A binder for this site on a bacterial RNA methyltransferase faced a mixed chemical problem: covering exposed aromatic, methionine and proline side chains, many on loops, while accommodating the arginines and lysines around them. All structures and binding effects described here were computed rather than measured.

Target sequence: MAFDEGLAERIRDVLVKTPRITERRMFGGVAFLSDGHMFVGLIGDVLMARVGPEYYAAALERKYVREMDFTGKPMKGYVYVDPAGIAGDEELEEWVMRCRAFVKTLPPKHENEPVPKIRKAKRAKARSTAR

Starting design, a helical minibinder of 94 residues: DEEAEEEADAILDNPTAEDTFVLADLFFAVMESPPRMWRARVRRLQRAFERYVANGGFEALSGRGARRRARRFFRVVMRRVLRKLRRLLRAARR

Predicted structure:
């Protein structure tokens, strides 16, 4: 089971009327982007949620929420939500829409990007719908 | 080696929100690629990250010797990232 396709469909349902949402397939997962900003994603059946620095402490107090620590230290503003925390549709919708609302406050991504698309300049841009 | 790990941990203890976003973007950029391409992806990201830091990006690494410290930091972090991703792949195959 690379990632839960049923859970991905539930997220798509939440976002069905939300404009400018794109998906980016990842190995072992999927990411959802609003105007190019990732806000939620899946690895297996676990939700990755970009809640932002202001909500981070409150998010960690909720049940079934864990620090995201792929660097070896907690990533402030990012959490994992285990399956029990998104079992209900209202809970999933609240996470998804909260994270989307956060990334909508972010400035445009251009001039100072740390992650270039080197090989892509010609073809990756033609394929990329995320921004 | 152990010095590089301790340096990285010190930087990671209190990153700014902007620096944290950069780290997350790097993580997701690696995940875009299949595992056989991860090393090549990491090499390209390393060069871009060193330039980003040299141009004043990533506040926790700014200052004297920023490019060299960025290189050491990036290598530690990406080794950890790849280790975590490999674990996730093994778990997902069940």
């Amino acid at each position: 089971m690379a990632f839960d396709e049923g859970l991905a469909e539930r997220i798509r349902d939440v976002l069905v009327k939300t404009p400018r949402i794109t998906e980016r397939r990842m190995f072992g997962g999927v990411a959802f982007l609003s105007d190019g900003h990732m806000f939620v994603g899946l690895i297996g059946d676990v939700l990755m949620a970009r809640v932002g620095p202001e909500y981070y402490a409150a998010a960690l107090e909720r049940k079934y929420v864990r620090e995201m620590d792929f660097t070896g230290k907690p990533m402030k503003g990012y959490v994992y939500v285990d399956p029990a925390g998104i079992a209900g549709d209202e809970e999933l919708e609240e996470w998804v829409m909260r994270c989307r609302a956060f990334v909508k406050t972010l400035p445009p991504k251009h001039e100072n990007e740390p992650v270039p698309k080197i090989r892509k300049a010609k073809r990756a841009k033609a394929r990329s719908t995320a921004r | 080696d152990e010095e590089a790990e301790e340096e990285a941990d010190a930087i990671l203890d209190n990153p700014t929100a902007e620096d944290t976003f950069v780290l997350a973007d790097l993580f997701f950029a690696v995940m875009e690629s299949p595992p056989r391409m991860w090393r090549a992806r990491v090499r390209r990201l390393q060069r871009a990250f060193e330039r980003y830091v040299a141009n004043g990006g990533f506040e926790a690494l700014s200052g004297r010797g920023a490019r060299r410290r960025a290189r050491r930091f990036f290598r530690v972090v990406m080794r950890r990232v790849l280790r975590k991703l490999r674990r996730l792949l093994r778990a997902a195959r069940r």

In the starting model, binder helix 2 lay across the target's strands, helix 1 met target Thr71 and Lys73, and helices 3 and 4 reached the loops bearing target Phe27, Phe70 and Pro114.

## Variant 1: F21L

With F21L, predicted binding got worse. Binder Phe21, on helix 2, had rested against target Arg50, Tyr78, Phe102 and Leu106, whereas leucine only grazed Arg50 and Tyr78. Leucine's shape may have suited this patch poorly, and Phe21 was retained.

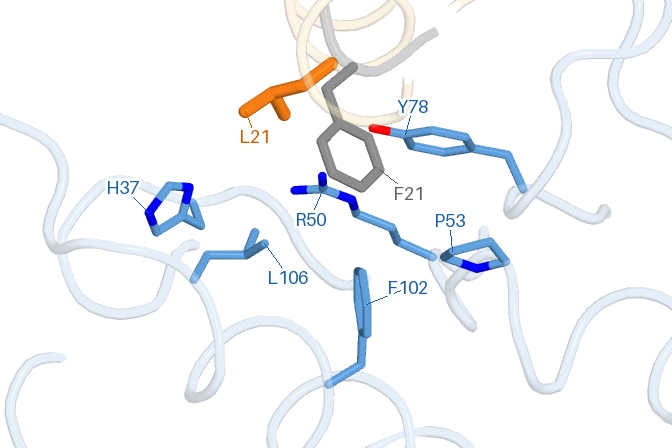
F21L near target Arg50, Tyr78, Phe102 and Leu106, with the old side chain gray, the new one orange and target residues blue. In every panel, a dashed line is a polar contact in that particular model; the text goes by what most predictions agree on, which may be fewer bonds.

## Variant 2: A17D

The binder was changed by A17D, and a predicted enhancement followed. On helix 2, alanine had scarcely reached target Pro53, while aspartate sat against it. The added contact, and perhaps a negative charge near target Lys76, could explain the gain. A17D was carried forward.

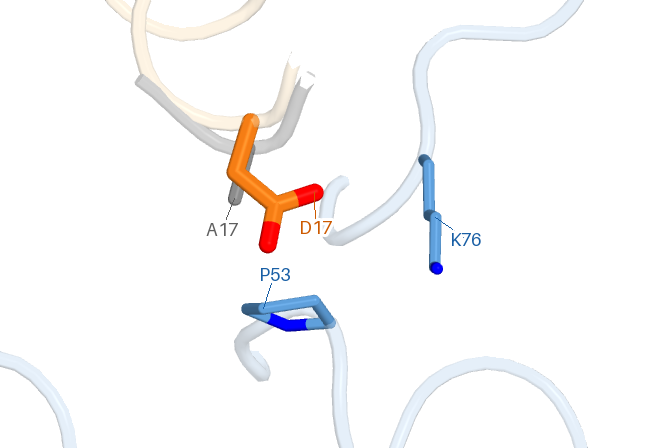
A17D beside target Pro53 and Lys76.

## Variant 3: T20W/P34D

The T20W/P34D variant was predicted to fall far short of the best design so far. Binder Thr20 had contacted target Met75 and Tyr78, and Pro34, in a binder loop, had met target Phe27. The variant could not be placed reliably on the target. Tryptophan's bulk or the loss of a rigid proline could have been responsible.

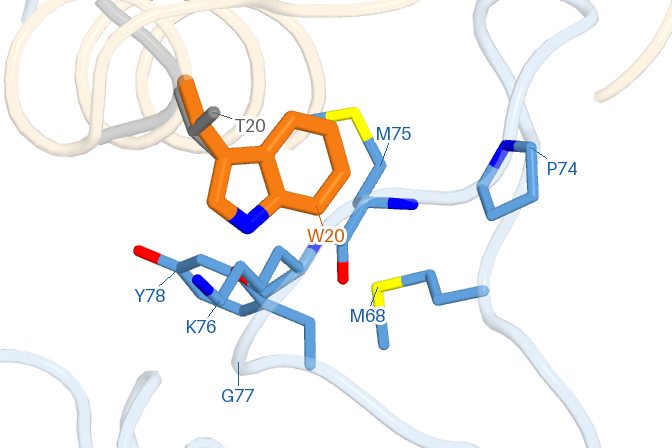
T20W, with the variant laid onto the earlier design's pose, near target Met75, Lys76 and Tyr78.

## Variant 4: P35F/R80Q

For P35F/R80Q, modelled binding got much worse. The binder adopted a different pose, in which position 35 on helix 3 no longer met target Phe27. On helix 4, Arg80 had hydrogen-bonded to the backbone of target Thr71, a residue the shorter glutamine only brushed. The two effects could not be separated.

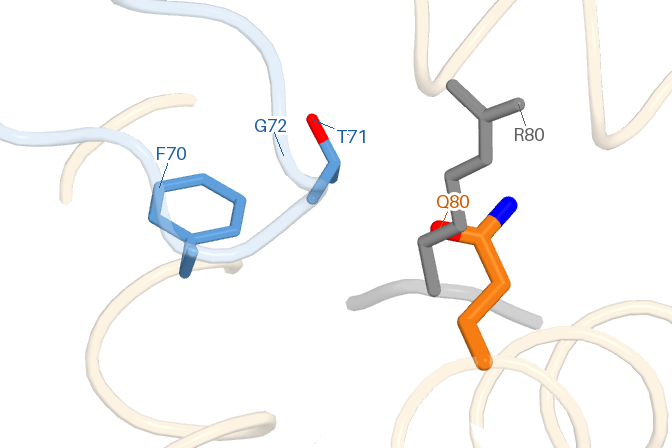
R80Q beside target Phe70, Thr71 and Gly72.

## Variant 5: L88F

The edit L88F brought a large predicted impairment. Binder Leu88, on helix 4, had leaned on target Ile43; phenylalanine found no lasting partner, and the binder sat differently. The larger, rigid ring may not have fitted the original arrangement.

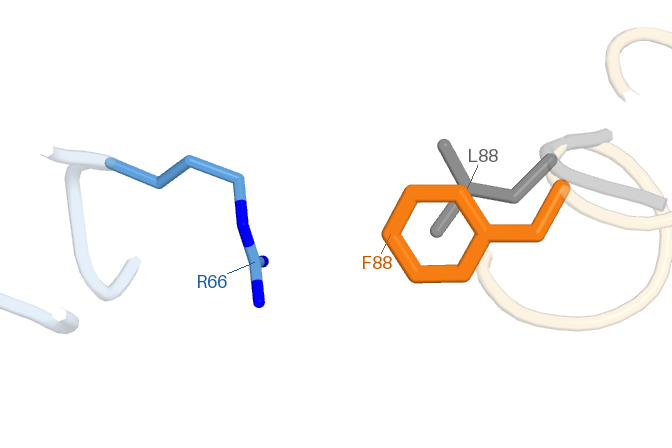
L88F, with the old binder laid onto the new pose, near target Arg66.

## Variant 6: F27I/A29L

In computed binding, F27I/A29L outperformed the best design so far. On helix 2, Ile27 kept the contact with target Phe70 and added Met75, while Leu29 lost alanine's contact with target Pro114. Elsewhere, binder Trp38 and Leu85 gained contacts with target Phe27 and Phe70, respectively. Nonpolar packing may have improved overall, though neither edit could be credited alone. Both were carried forward.

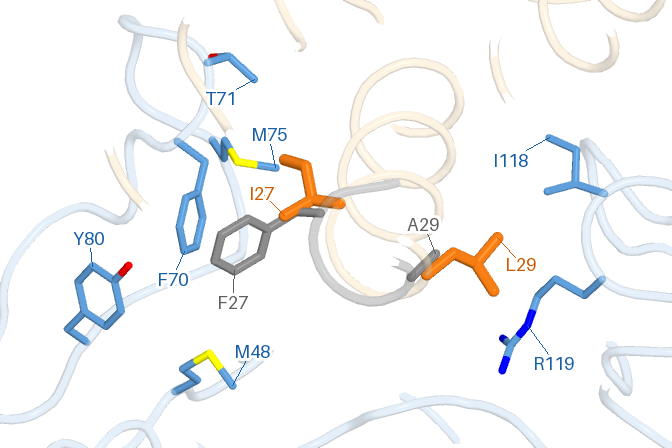
F27I/A29L with target Met48, Phe70, Met75 and Ile118.

## Variant 7: A24G

With A24G, predicted binding stayed about where it was. Binder Ala24, on helix 2, had touched target Tyr78; glycine hardly did, and binder Phe21 also lost that ring. The methyl group apparently contributed little net benefit, but the edit was not kept.

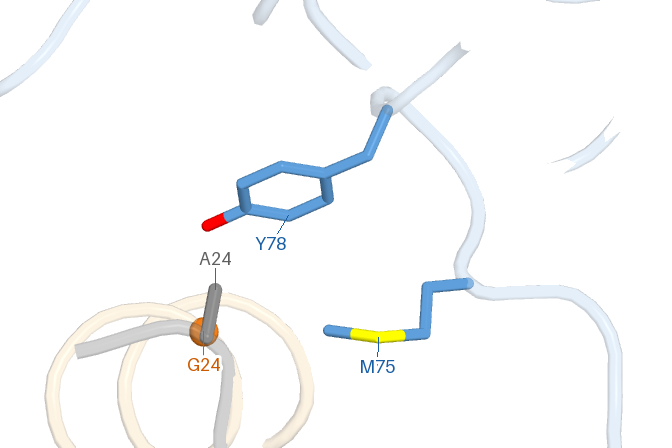
A24G facing target Met75 and Tyr78.

## Variant 8: L23V

Changing the binder by L23V led to a large computed impairment. Leu23, on helix 2, had only skimmed target Thr71 and Met75, and valine skimmed Thr71 alone. So small a contact change did not explain the result, although valine's lower helix propensity may have contributed.

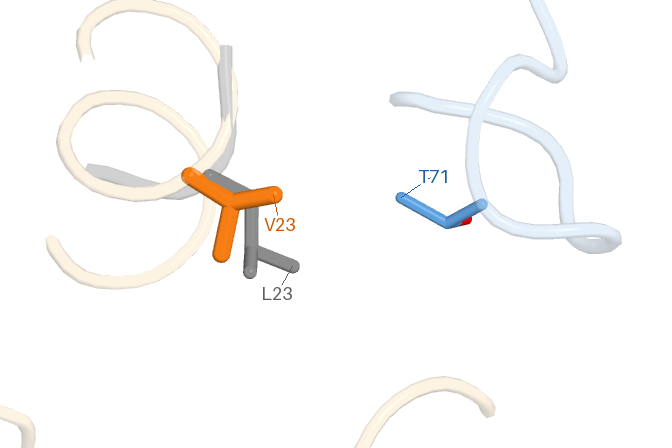
L23V beside target Thr71.

## Variant 9: T20K

The T20K variant was predicted to underperform the best design so far by a wide margin. Lysine hydrogen-bonded to the backbone of target Lys76 but gave up threonine's fit against target Met75 and Tyr78. The pose shifted, separating binder Asp17 from target Pro53, and binder Phe21 and Phe28 from target Tyr78. Position 20 probably required a compact side chain, consistent with the earlier T20W/P34D result.

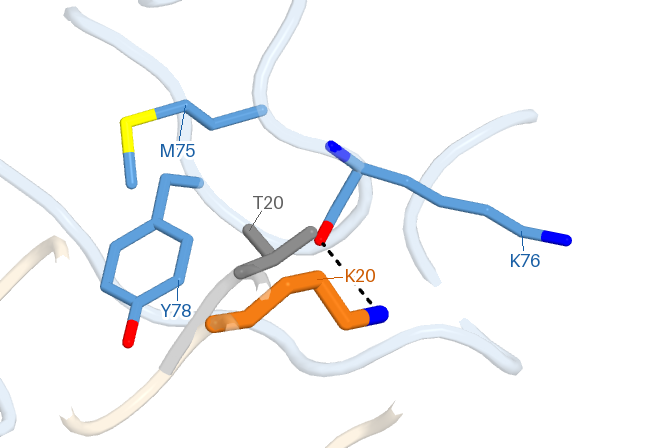
T20K with target Met75, Lys76 and Tyr78.

## Variant 10: W38F/A66D

When it came to W38F/A66D, modelled binding got far worse. On helix 3, the smaller ring lost tryptophan's contact with target Phe27. The binder shifted, and its Glu32 lost a salt bridge to target Arg24. Position 66, on helix 4, had no stable target contact in either form, but aspartate could have disturbed that helix, so the cause remained unresolved.

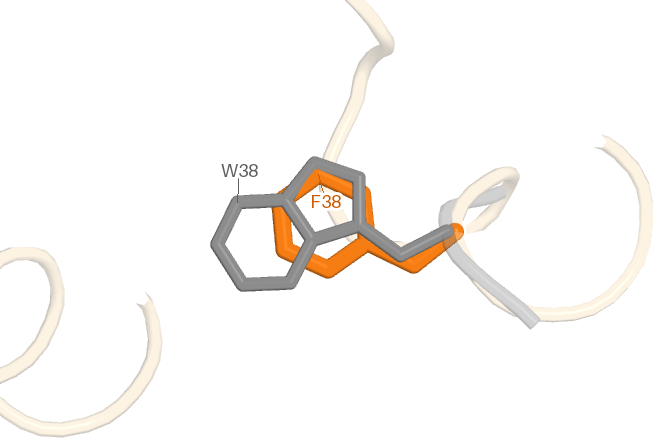
W38F, with the old binder laid onto the new pose and no target residue close enough to draw.

## Variant 11: Y52G

The edit Y52G had essentially no net effect on predicted binding. Binder Tyr52, on helix 3, had lain against target Val115, whereas glycine only grazed target Ile118. Binder Ala48 took up contact with Val115, possibly compensating. Tyr52 was retained.

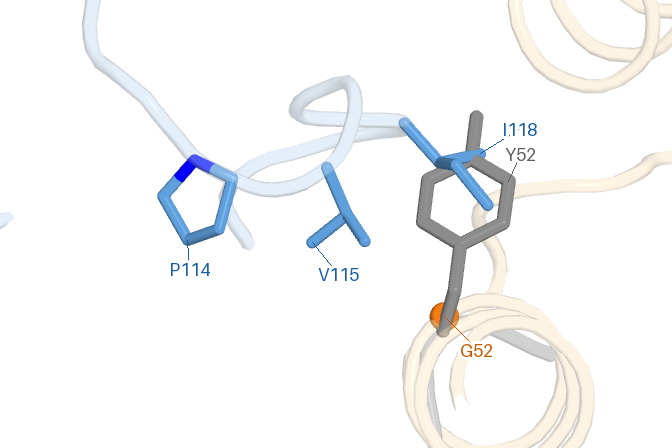
Y52G near target Pro114, Val115 and Ile118.

## Variant 12: F21V

Computed binding of the F21V variant paralleled that of the best design so far. Phenylalanine had contacted target Arg50, Pro53, Tyr78 and Phe102, and valine kept only Arg50. The ring thus appeared dispensable here, and the contacts did not explain why leucine had fared worse in the starting design. The edit was not kept.

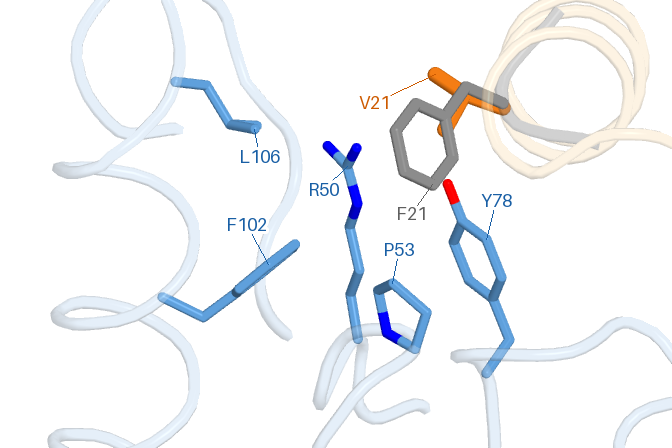
F21V among target Arg50, Pro53, Tyr78 and Phe102.

## Variant 13: E32M

With E32M, predicted binding got better. Glu32, on helix 2, had formed a salt bridge with target Arg24; methionine instead lay along Arg24 and reached target Met26 and Leu33. A flexible nonpolar chain probably suited this largely hydrophobic strand surface.

The pose also shifted. Binder Asp17 gained a salt bridge to target Lys76, and binder Leu26 and Leu29 met target Pro114 and Asn112, respectively, while helix 4 lost some packing against target Ile43, Asp69 and Phe70. E32M was carried forward.

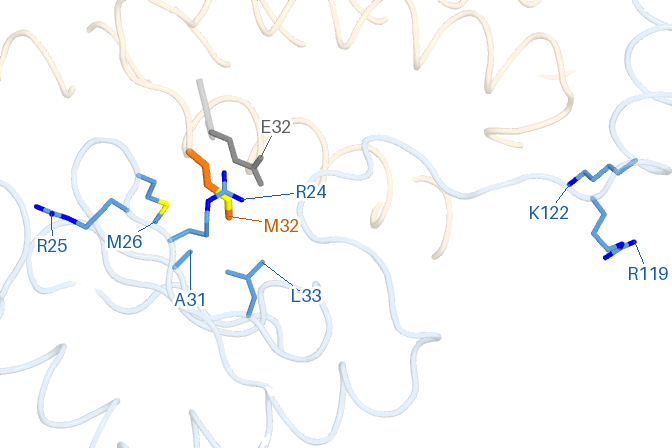
E32M with target Arg24, Met26 and Leu33.

## Variant 14: F21T

The binder was changed by F21T, with little net effect on modelled binding. Threonine exchanged the ring's broad nonpolar contact for a hydrogen bond to target Arg50, which may have offset the loss. As with valine, a small branched residue was tolerated, but Phe21 stayed.

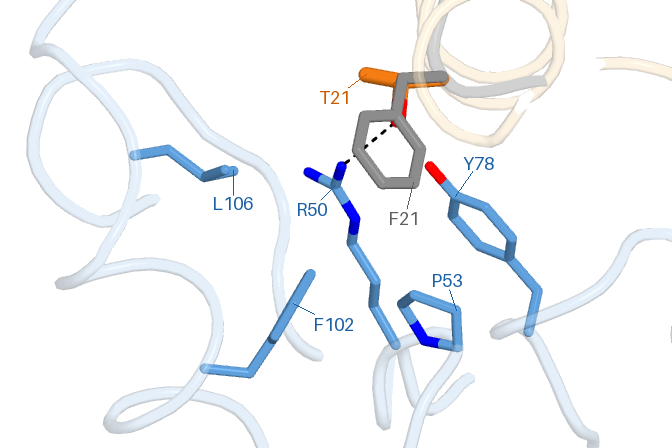
F21T near target Arg50, Pro53, Tyr78 and Phe102.

## Variant 15: D9Y/I27L

The D9Y/I27L variant greatly underperformed the best design so far in predicted binding. On helix 1, Tyr9 still met target Lys73 and added Gly72, but lacked aspartate's complementary charge. Binder Leu27 touched target Phe70 and Met75, as isoleucine had. Despite nonpolar gains elsewhere, binder Arg80 lost its hydrogen bond to target Thr71, and binder Leu26 and Asn55 parted from target Pro114 and Arg123. These losses may have mattered, but could not be assigned to either edit.

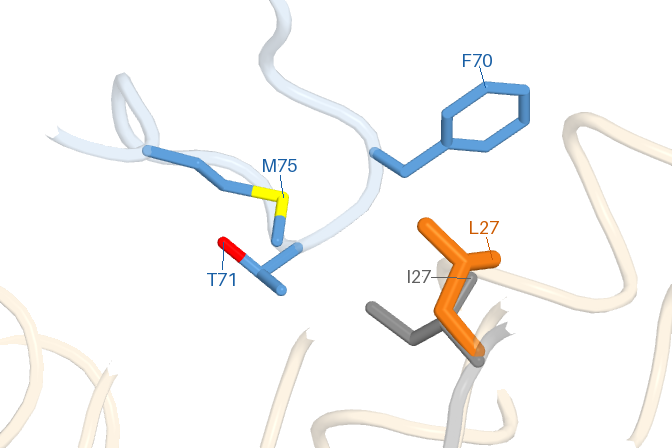
I27L beside target Phe70, Thr71 and Met75.

## Variant 16: N55D

For N55D, computed binding stayed roughly where it was. On helix 3, aspartate kept contact with target Arg123, added Ile118 and replaced a hydrogen bond to target Arg127 with a salt bridge. Binder Arg51 also came close to Arg127, and their repulsion may have cancelled the benefit. Asn55 was retained.

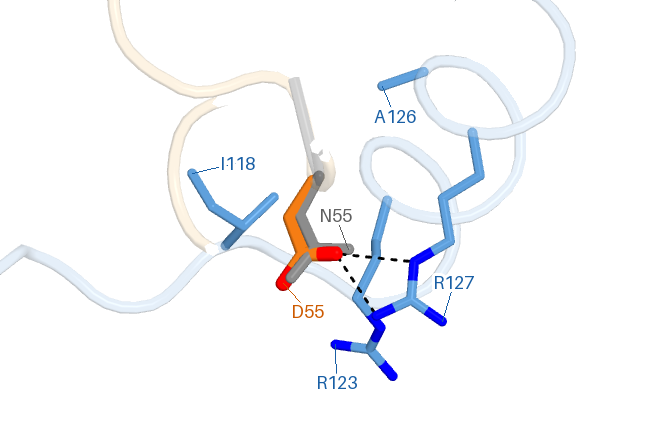
N55D with target Ile118, Arg123 and Arg127.

## Variant 17: L89Y

The edit L89Y produced no appreciable change in predicted binding. Both side chains, on helix 4, rested against target Phe27, suggesting that leucine already supplied enough nonpolar surface. The edit was not kept.

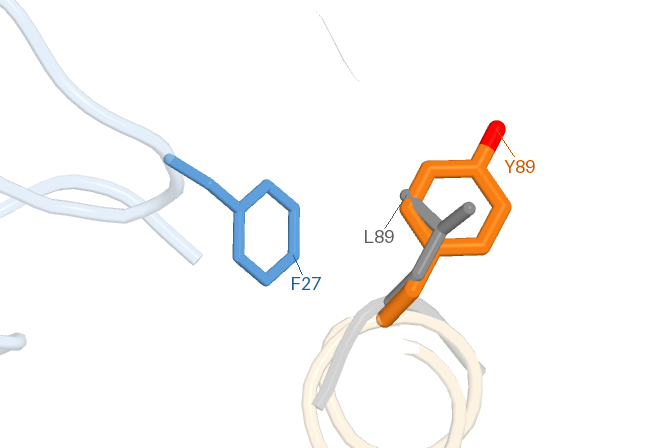
L89Y beside target Phe27.

## What the predictions favored

The best design overall carried A17D/F27I/A29L/E32M. It was predicted to bind far better than the start, and its interface was modelled with confidence.

Final sequence: DEEAEEEADAILDNPTDEDTFVLADLIFLVMMSPPRMWRARVRRLQRAFERYVANGGFEALSGRGARRRARRFFRVVMRRVLRKLRRLLRAARR

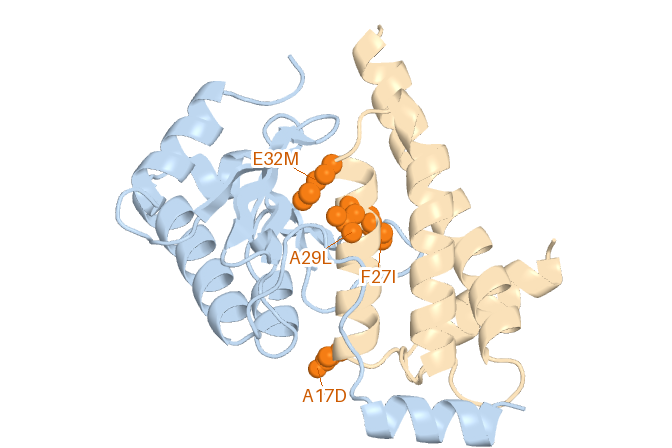
The final complex, with the target pale blue, the binder pale orange and side chains that differ from the start as orange spheres.

The predictions favored a largely nonpolar face on binder helix 2: compact Thr20 against target Met75 and Tyr78, Ile27 against target Phe70 and Met75, and Met32 over target Arg24, Met26 and Leu33. Binder Phe28 and Met31 completed this face but were never edited. Leucine was preferred to valine at 23, and aspartate to alanine at 17, near target Pro53 and Lys76.

Around that helix, the favored design covered target Phe27 with binder Pro35, Trp38, Leu88 and Leu89, and met the target's Asp69 to Lys73 loop with charged binder residues Asp9, Asp13, Arg80 and Lys84. Binder positions 24, 52, 55 and 89 tolerated the edits tried, and 21 accepted valine or threonine, though leucine fared worse. The predictions argued most clearly against lysine at 20, valine at 23 and phenylalanine at 88, while T20W/P34D, P35F/R80Q, W38F/A66D and D9Y/I27L were strongly disfavored as pairs.